Researcher: The target is the small ribosomal subunit protein bS6 from Spirochaetaceae: MRTYEAACVFKAEEEKYQASREEVLKVLKELGAESIKEHDMAVRTLAYQIEGELQAHYLVFEFKMDPASAHQIEDRVKYFDDLLRILVTRQDD
The starting binder is a nanobody: EVQLVESGGGLVQAGESLRLSCAASGSIEIIVRMGWYRQPPGKQREGVAAIYFGIYKVYAESVKGRFAISKANAKNTVYLQMNSLRPEDTAVYYCKVHLFSSSYWGQGTQVTVSS

This is the structural model for those sequences.
């Protein structure tokens, strides 16, 4: 088990943000994430458009997970339309 | 493509302070994470501190309360304020930046803390 952060950029519209946040959280739980914390950085104006969006909701998930499972996160969420971007990093990396 | 320029290293006595800086240039992407790693003599590189989206800060346990990371508001520059330095903080300190598509390392700056 290692500590990871998942840095996420979601669509800003509240219903889309909440739904896609829940979908990512579900994937984390299915992959065995423990001690999940959320660091909500609110809706922010983007310096450039991402997929037509001018604003986005920024959130960092912090959690513990085995490395093999953590490697699968980005692939498991890549087709979530309301998750604009994700980067998973191990705290030690 | 991103280039990183580190500065602020040097030789200091135990208990003194140093401030490292890392300036990122060349990128128009969102900078997800900027941070510092260090490589002590004869040891593996280890994480020191990082800042996500210019806001959320994380620290290694060994430096909590002594080191502080911050970001300049209008620049892609981060600072590492290192207070109460100890001989075991001696290392080459590397800046690292993560974009969503790639990551980049700085060239490293030496910090030496003498007793």
């Amino acid at each position: 088990m290692r500590t990871y952060e998942a840095a996420c950029v979601f669509k800003a519209e509240e219903e889309k943000y909440q739904a896609s946040r829940e979908e990512v959280l579900k994937v984390l739980k299915e992959l065995g994430a423990e001690s999940i914390k959320e660091h909500d950085m609110a809706v922010r104006t983007l310096a450039y458009q991402i997929e037509g969006e001018l604003q986005a909701h920024y959130l960092v998930f912090e959690f513990k997970m085995d490395p093999a499972s953590a490697h699968q996160i980005e692939d498991r969420v890549k087709y979530f339309d309301d998750l604009l971007r994700i980067l998973v990093t191990r705290q030690d990396d | 493509e991103v280039q990183l320029v580190e500065s602020g290293g040097g030789l200091v006595q135990a208990g003194e302070s140093l401030r490292l800086s890392c300036a990122a240039s060349g990128s128009i992407e969102i900078i997800v994470r900027m941070g510092w790693y260090r490589q002590p003599p004869g040891k593996q590189r280890e994480g020191v501190a990082a800042i996500y989206f210019g806001i959320y800060k994380v620290y290694a346990e060994s430096v909590k309360g002594r080191f502080a990371i911050s970001k300049a508001n209008a620049k892609n520059t981060v600072y590492l304020q290192m207070n109460s330095l100890r001989p075991e903080d001696t290392a080459v300190y590397y800046c690292k930046v993560h974009l969503f598509s790639s990551s980049y390392w700085g060239q490293g700056t030496q910090v030496t803390v003498s007793s």
Numbering runs sequentially along each chain, not by an antibody scheme. Where is the site?

Modeller: Mainly on the target's strands, where hydrophobic Ala7, Val9, Met41, Val60 and Leu87 lie among charged Glu5, Arg44 and Glu62. Target loops add Tyr48, Gln91 and Asp93. Every structure and outcome here is computed, not measured. Each candidate is a mutated copy of the incumbent, the best binder so far.

Researcher: Do p.Glu29Tyr in CDR1 and p.Tyr56Ser in CDR2 push affinity up or down?

Modeller: Sharply down, in the prediction. Binder Tyr56 lies against target His39, Met41 and Val60 and hydrogen-bonds to His39 and Glu62; little serine reaches only Met41. The new Tyr29 rests on target Tyr48, apparently without compensating.

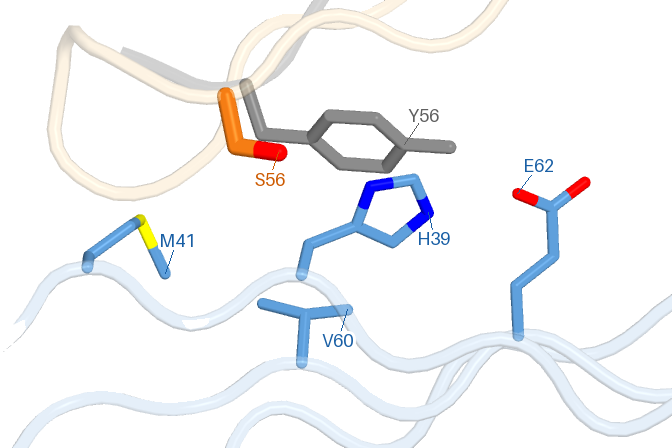
Mutation p.Tyr56Ser by target His39, Met41, Val60 and Glu62, with old side chains gray, new ones orange and target residues blue. Each close-up shows one of several predicted models, with close polar atoms joined by dashes; the text goes by what most predictions agree on, which may be fewer bonds.

Researcher: Is p.Ile55Glu with p.Val58Asn, both in CDR2, an upgrade or a downgrade?

Modeller: A predicted upgrade, and the new incumbent. Like isoleucine, Glu55 leans on target Met41, but it turns a simple contact with Arg44 into a salt bridge. Where valine hardly reached, Asn58 hydrogen-bonds to target Glu5 and rests on Gln91. The binder's Phe53 backbone also gains a hydrogen bond to target Arg44. Matching polar partners probably helps, though the credit is shared.

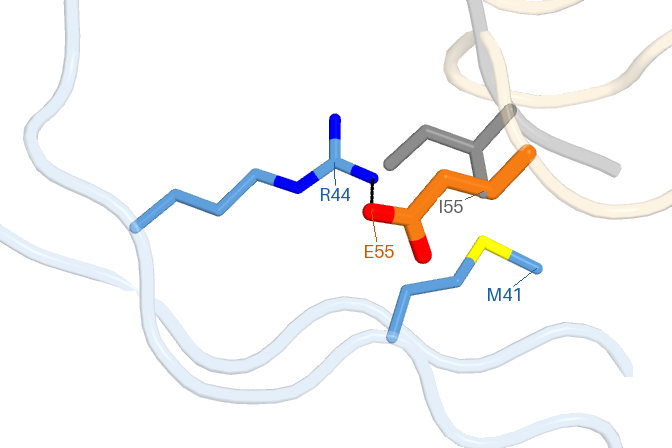
Mutation p.Ile55Glu by target Met41 and Arg44.

Researcher: Does p.Tyr56Lys with p.Leu99Asp in CDR3 hold the target more tightly?

Modeller: Seemingly not; its predicted grip loosens greatly, and no reliable pose emerges. The candidate replaces the binder's ring beside target Glu62 and puts a charge where leucine grazed hydrophobic target Leu87. Either could be responsible.

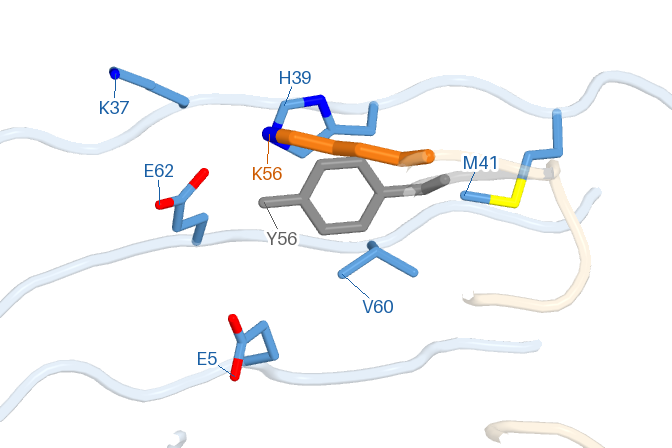
Mutation p.Tyr56Lys, overlaid on the earlier pose, by target Glu5, His39, Met41, Val60 and Glu62.

Researcher: Would one anticipate weaker binding from p.Tyr52Phe with p.Phe53Val in CDR2?

Modeller: Yes, far weaker binding is predicted, with no trustworthy placement. Phenylalanine lacks the hydroxyl that binder Tyr52 offers target Glu5 and Thr89. Valine is probably too small to replace Phe53 across target Ala7, Val9, Met41, Tyr58 and Val60.

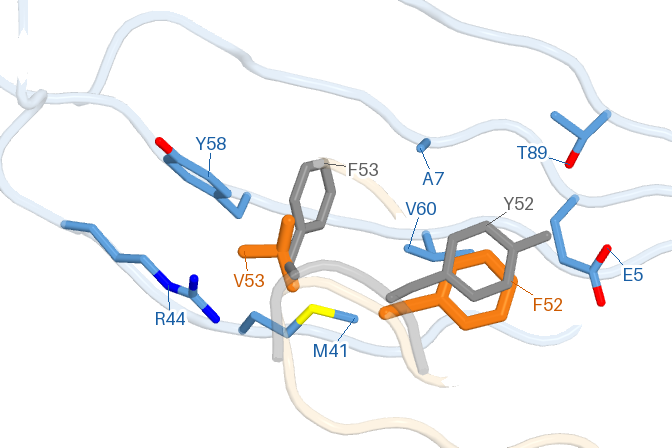
Mutations p.Tyr52Phe and p.Phe53Val, overlaid on the earlier pose, by target Glu5, Ala7, Tyr58, Val60 and Thr89.

Researcher: Which way do p.Ile28Met in CDR1 and p.Tyr56Thr move affinity?

Modeller: Steeply down, by prediction, and the pose is uncertain. Binder Ile28 only brushes target Tyr48, so I suspect the threonine, which seems too short to span target Val60 and Glu62.

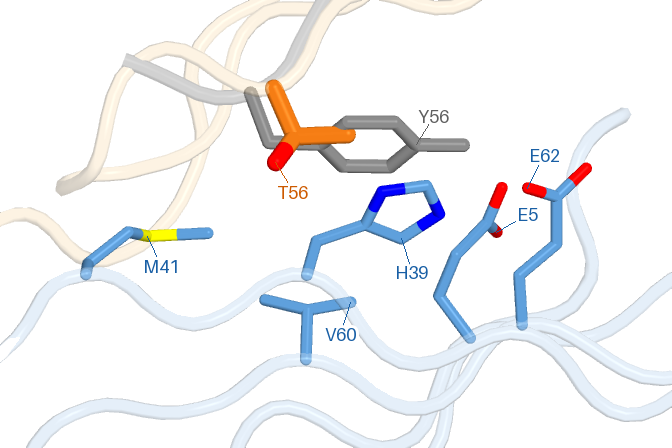
Mutation p.Tyr56Thr, overlaid on the earlier pose, by target His39, Met41, Val60 and Glu62.

Researcher: Upgrade or downgrade for p.Ile28Thr with p.Ile30Gly in CDR1?

Modeller: A predicted downgrade. Binder Ile30 nestles against target Tyr48 and Tyr58, with a backbone hydrogen bond to Tyr48. Glycine keeps only a faint touch on Tyr48, and Thr28 finds no steady partner. Those target rings probably need a side chain against them.

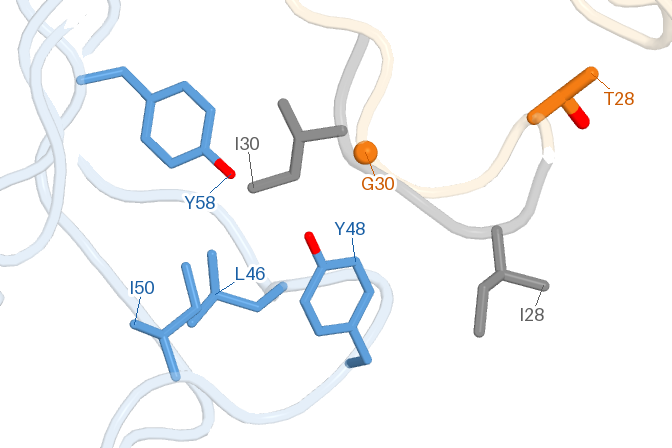
Mutations p.Ile28Thr and p.Ile30Gly by target Leu46, Tyr48, Ile50 and Tyr58.

Researcher: Is the hold tighter with p.Phe53Ile plus p.Phe100Ser in CDR3?

Modeller: No, much looser in the model. Ile53 retains only target Tyr58. Binder Phe100 covers target Val9, Arg85, Ile86 and Leu87, whereas serine just skims Arg85. The binder's Glu55 salt bridge goes too. The rings look like hydrophobic anchors, though they change together here.

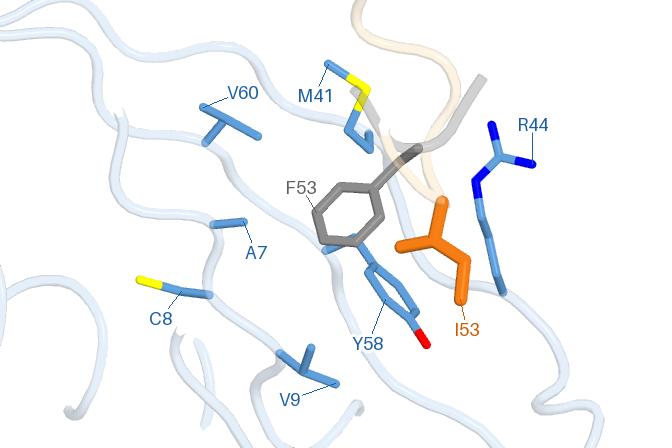
Mutation p.Phe53Ile by target Ala7, Val9, Met41, Tyr58 and Val60.

Researcher: Should p.Tyr52His with p.Leu99Trp bind less well than the incumbent?

Modeller: Yes, much weaker binding is expected, and no convincing pose appears. Histidine shortens the binder's reach toward target Glu5 and Thr89, while tryptophan adds bulk near target Leu87. The contacts don't reveal which matters.

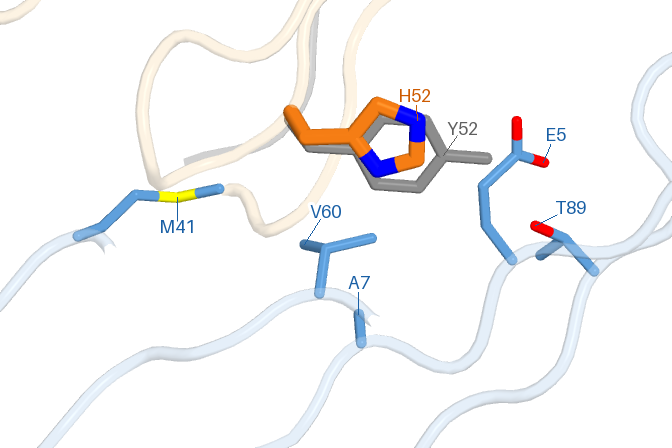
Mutation p.Tyr52His, overlaid on the earlier pose, by target Glu5, Val60 and Thr89.

Researcher: What is your view of p.Arg33Ile in CDR1 with p.Leu99Val: up or down?

Modeller: Neither direction in the prediction, so the incumbent stays. Ile33 settles on target Thr89, which arginine only grazed, but binder Tyr52 loses its hydrogen bond there. Val99, like leucine, scarcely meets target Leu87. The small changes may cancel.

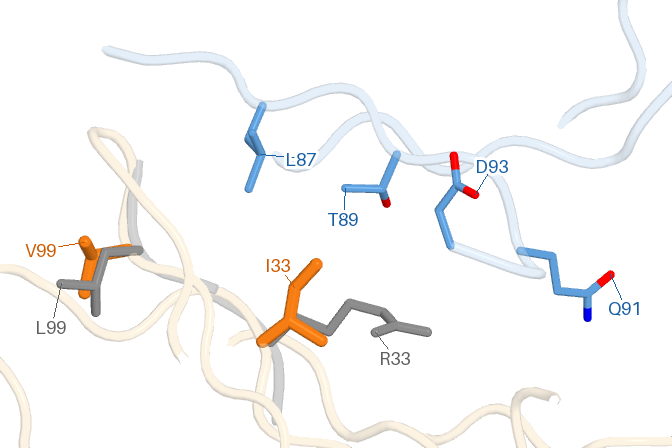
Mutations p.Arg33Ile and p.Leu99Val by target Leu87, Thr89, Gln91 and Asp93.

Researcher: Is p.Ile30Gly with p.Asn58Phe an upgrade or a downgrade?

Modeller: A large predicted downgrade. Gly30 has no lasting contact with the target's tyrosines. Phe58 still rests on target Gln91 but cannot hydrogen-bond to Glu5, which may compound the loss.

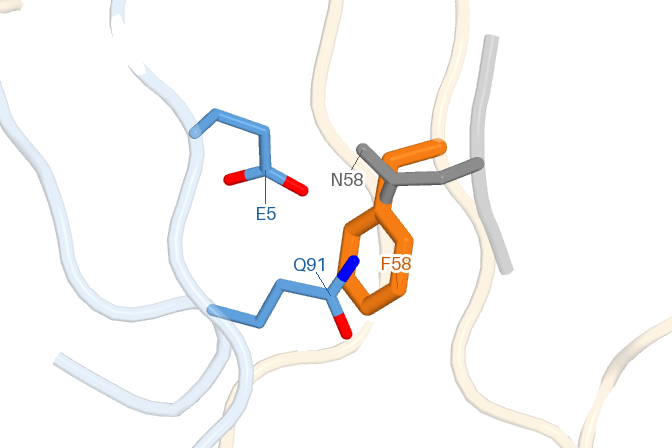
Mutation p.Asn58Phe by target Glu5 and Gln91.

Researcher: Does p.Glu29Gln with p.Tyr56His grip more tightly?

Modeller: Seemingly not; the modelled grip is far looser and the placement unreliable. Binder Glu29 is peripheral, just brushing target Tyr48. The likelier cause is histidine, which may fall short of target Glu62.

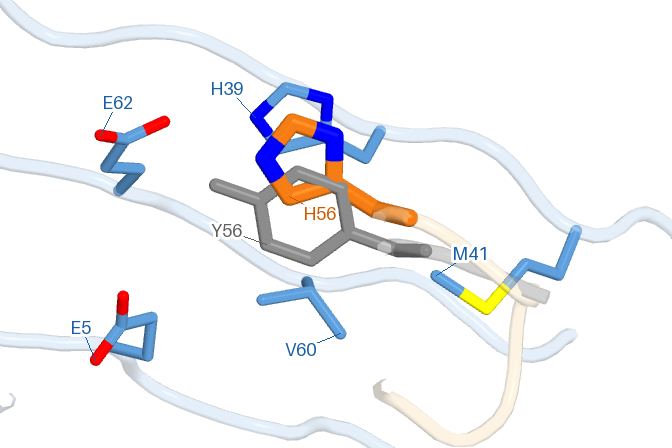
Mutation p.Tyr56His, overlaid on the earlier pose, by target His39, Met41, Val60 and Glu62.

Researcher: Would you anticipate weaker binding from p.Ile30Leu with p.Glu55Val?

Modeller: Yes, far weaker by prediction. Leu30 loses target Tyr48 and only skims Ile50 and Tyr58, suggesting that shape matters as well as greasiness. Val55 keeps target Met41 but forfeits the salt bridge to Arg44, and binder Phe53 loses its backbone bond to that arginine.

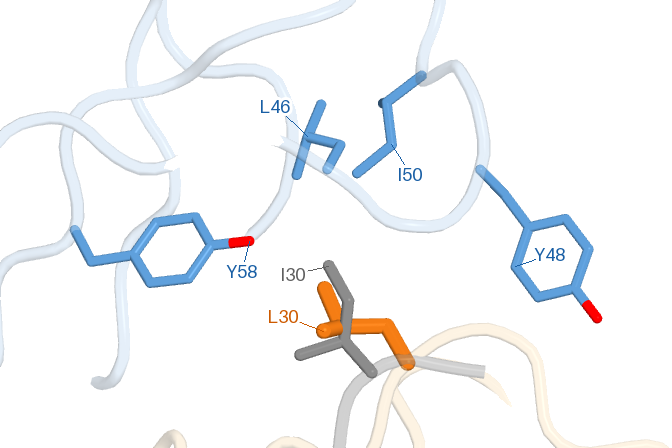
Mutation p.Ile30Leu by target Leu46, Tyr48, Ile50 and Tyr58.

Researcher: Do p.Phe53Met and p.Tyr56Asp raise or lower affinity?

Modeller: They lower predicted affinity greatly, leaving no dependable pose. Flexible methionine may cover the target's hydrophobic patch less well than a flat ring, and aspartate brings negative charge toward target Glu5 and Glu62.

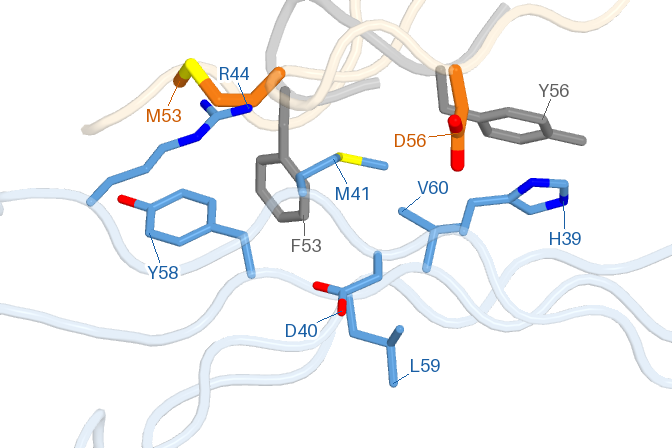
Mutations p.Phe53Met and p.Tyr56Asp, overlaid on the earlier pose, by target His39, Met41, Tyr58 and Val60.

Researcher: For binding, is p.Glu55Asp with p.Asn58Arg a step up or down?

Modeller: A step down, as modelled. The shorter Asp55 keeps the salt bridge to target Arg44 but loses Met41. Arg58 gains salt bridges to target Glu5 and Glu62 and hydrogen-bonds to Gln91. That looks attractive, so the contacts don't fully explain the drop.

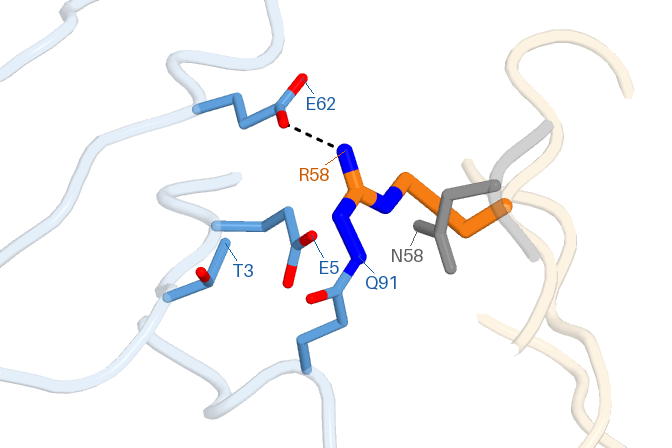
Mutation p.Asn58Arg by target Thr3, Glu5, Glu62 and Gln91.

Researcher: Does p.Tyr52Ile with p.Tyr56Lys hold on more tightly?

Modeller: Seemingly yes; predicted binding improves, and this becomes the incumbent. Ile52 gives up tyrosine's hydrogen bonds but still touches target Glu5. Lys56 lays its chain along target His39 and Val60 and forms salt bridges with Glu5 and Glu62. Binder Phe53 adds target Cys8, and binder Asn58 hydrogen-bonds to target Gln91. The same lysine fared badly alongside Tyr52 and Asp99, so context matters: perhaps isoleucine frees Glu5 for it, or perhaps Asp99 was the problem.

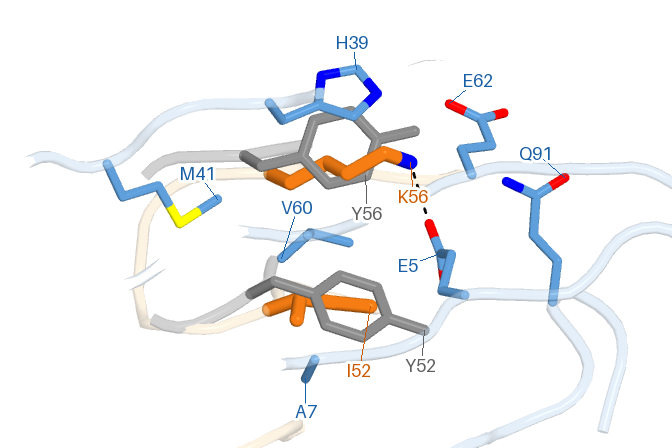
Mutations p.Tyr52Ile and p.Tyr56Lys by target Glu5, His39, Val60 and Glu62.

Researcher: Should p.Ile30Val with p.Ile52Lys bind less well than this incumbent?

Modeller: Yes, much weaker binding is predicted, and the binder shifts. Val30 leaves target Tyr48 for Met41 and Arg44, retaining Tyr58. Lys52 loses target Glu5 and merely grazes Gln91, while binder Phe53 slips off target Ala7. A positive charge near this acidic patch is apparently not enough in itself.

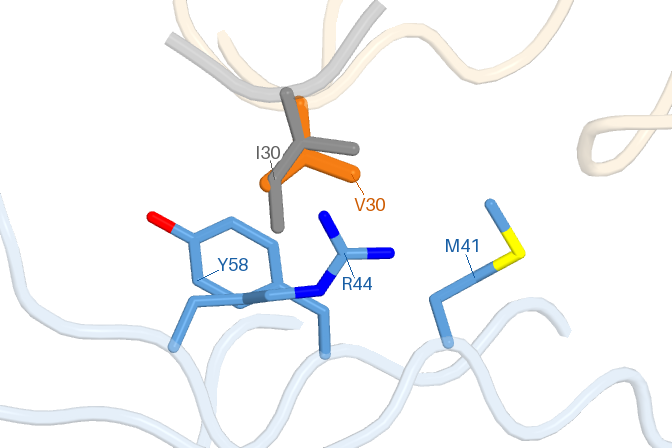
Mutation p.Ile30Val, with the old binder overlaid on the new pose, by target Met41, Arg44 and Tyr58.

Researcher: Up or down for p.Glu55Phe with p.Phe100Lys?

Modeller: Far down in the prediction, with no credible pose. Phe55 cannot form a salt bridge with target Arg44, and Lys100 puts positive charge beside target Arg85, where a ring covered Val9 and Leu87. Both plausibly hurt.

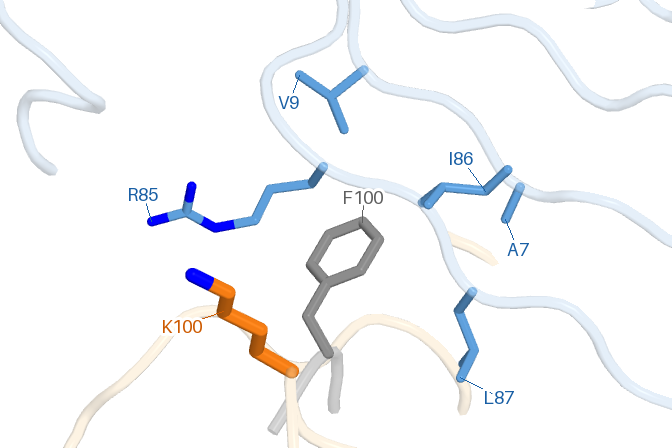
Mutation p.Phe100Lys by target Val9, Arg85, Ile86 and Leu87.

Researcher: Is p.Ile30Gly with p.Glu55Asp an upgrade or a downgrade?

Modeller: A predicted downgrade. Asp55 keeps both target Met41 and the salt bridge to Arg44 here, so suspicion falls on Gly30, which retains only a trace of contact with target Tyr48. Binder Lys56 also fits less closely against the target's glutamates.

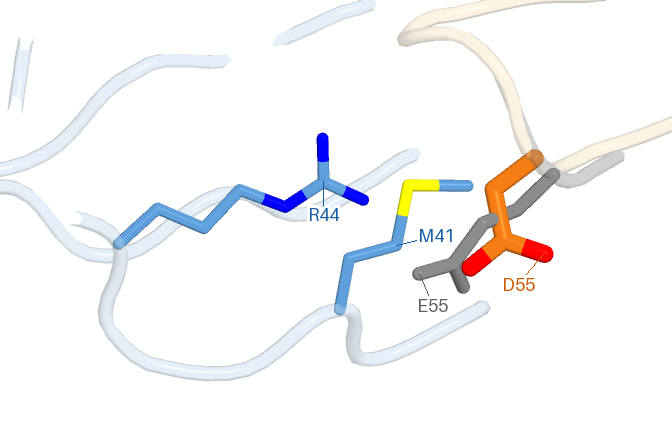
Mutation p.Glu55Asp by target Met41 and Arg44.

Researcher: Does p.Ile30Gly with p.Val32Ala in CDR1 tighten the hold?

Modeller: Seemingly not; the predicted grip loosens. Ala32 still meets target Leu87, as valine does, but Gly30 lets go of target Tyr48 and Tyr58. Every candidate with this glycine falls behind, which implicates it, although it never appears alone.

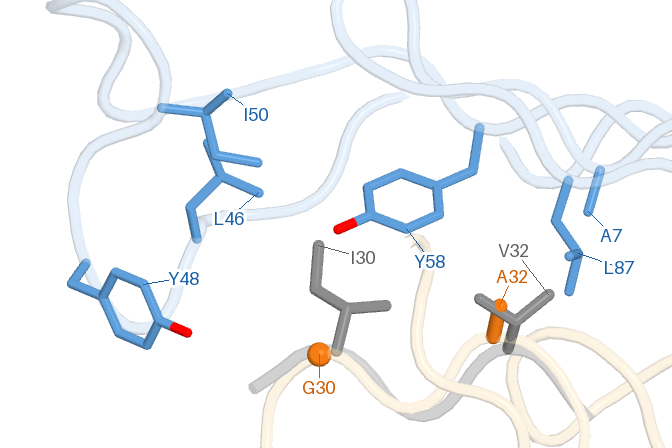
Mutations p.Ile30Gly and p.Val32Ala by target Tyr48, Tyr58 and Leu87.

Researcher: Which design is best overall?

Modeller: The one carrying p.Tyr52Ile, p.Ile55Glu, p.Tyr56Lys and p.Val58Asn. It is predicted to bind far better than the start, with a confidently modelled interface. Its sequence is: EVQLVESGGGLVQAGESLRLSCAASGSIEIIVRMGWYRQPPGKQREGVAAIIFGEKKNYAESVKGRFAISKANAKNTVYLQMNSLRPEDTAVYYCKVHLFSSSYWGQGTQVTVSS

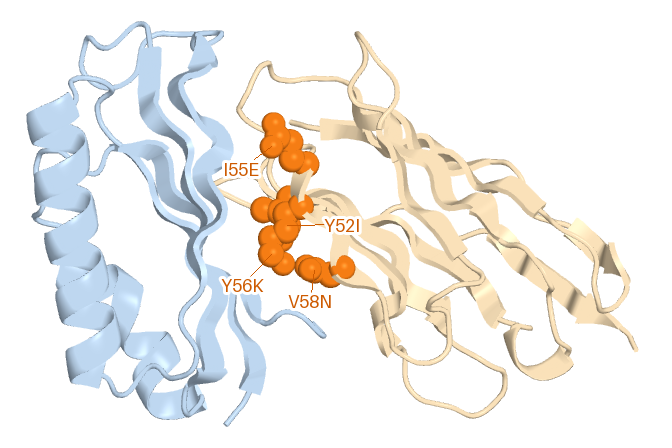
The final complex, target pale blue and binder pale orange, with side chains that differ from the start as orange spheres.

Researcher: What does this target want from a binder?

Modeller: The predictions favor hydrophobic anchors with well-placed polar partners around them, though paired mutations make each position's role an inference. The anchors are binder Phe53 over target Ala7, Val9, Met41, Tyr58 and Val60, binder Phe100 over target Val9 and Leu87, and binder Ile30 against target Tyr48 and Tyr58. Binder Val32 and His98 also cover target Leu87, and framework Tyr37 hydrogen-bonds to the backbone of target Asp93.

In CDR2, they favor glutamate at 55 for target Arg44, asparagine at 58 for target Glu5 and Gln91, and lysine at 56, paired with isoleucine at 52, for target Glu5 and Glu62. They disfavor replacing the anchors, putting a short or acidic side chain at 56, dropping the negative charge at 55, and assuming that any added salt bridge will help.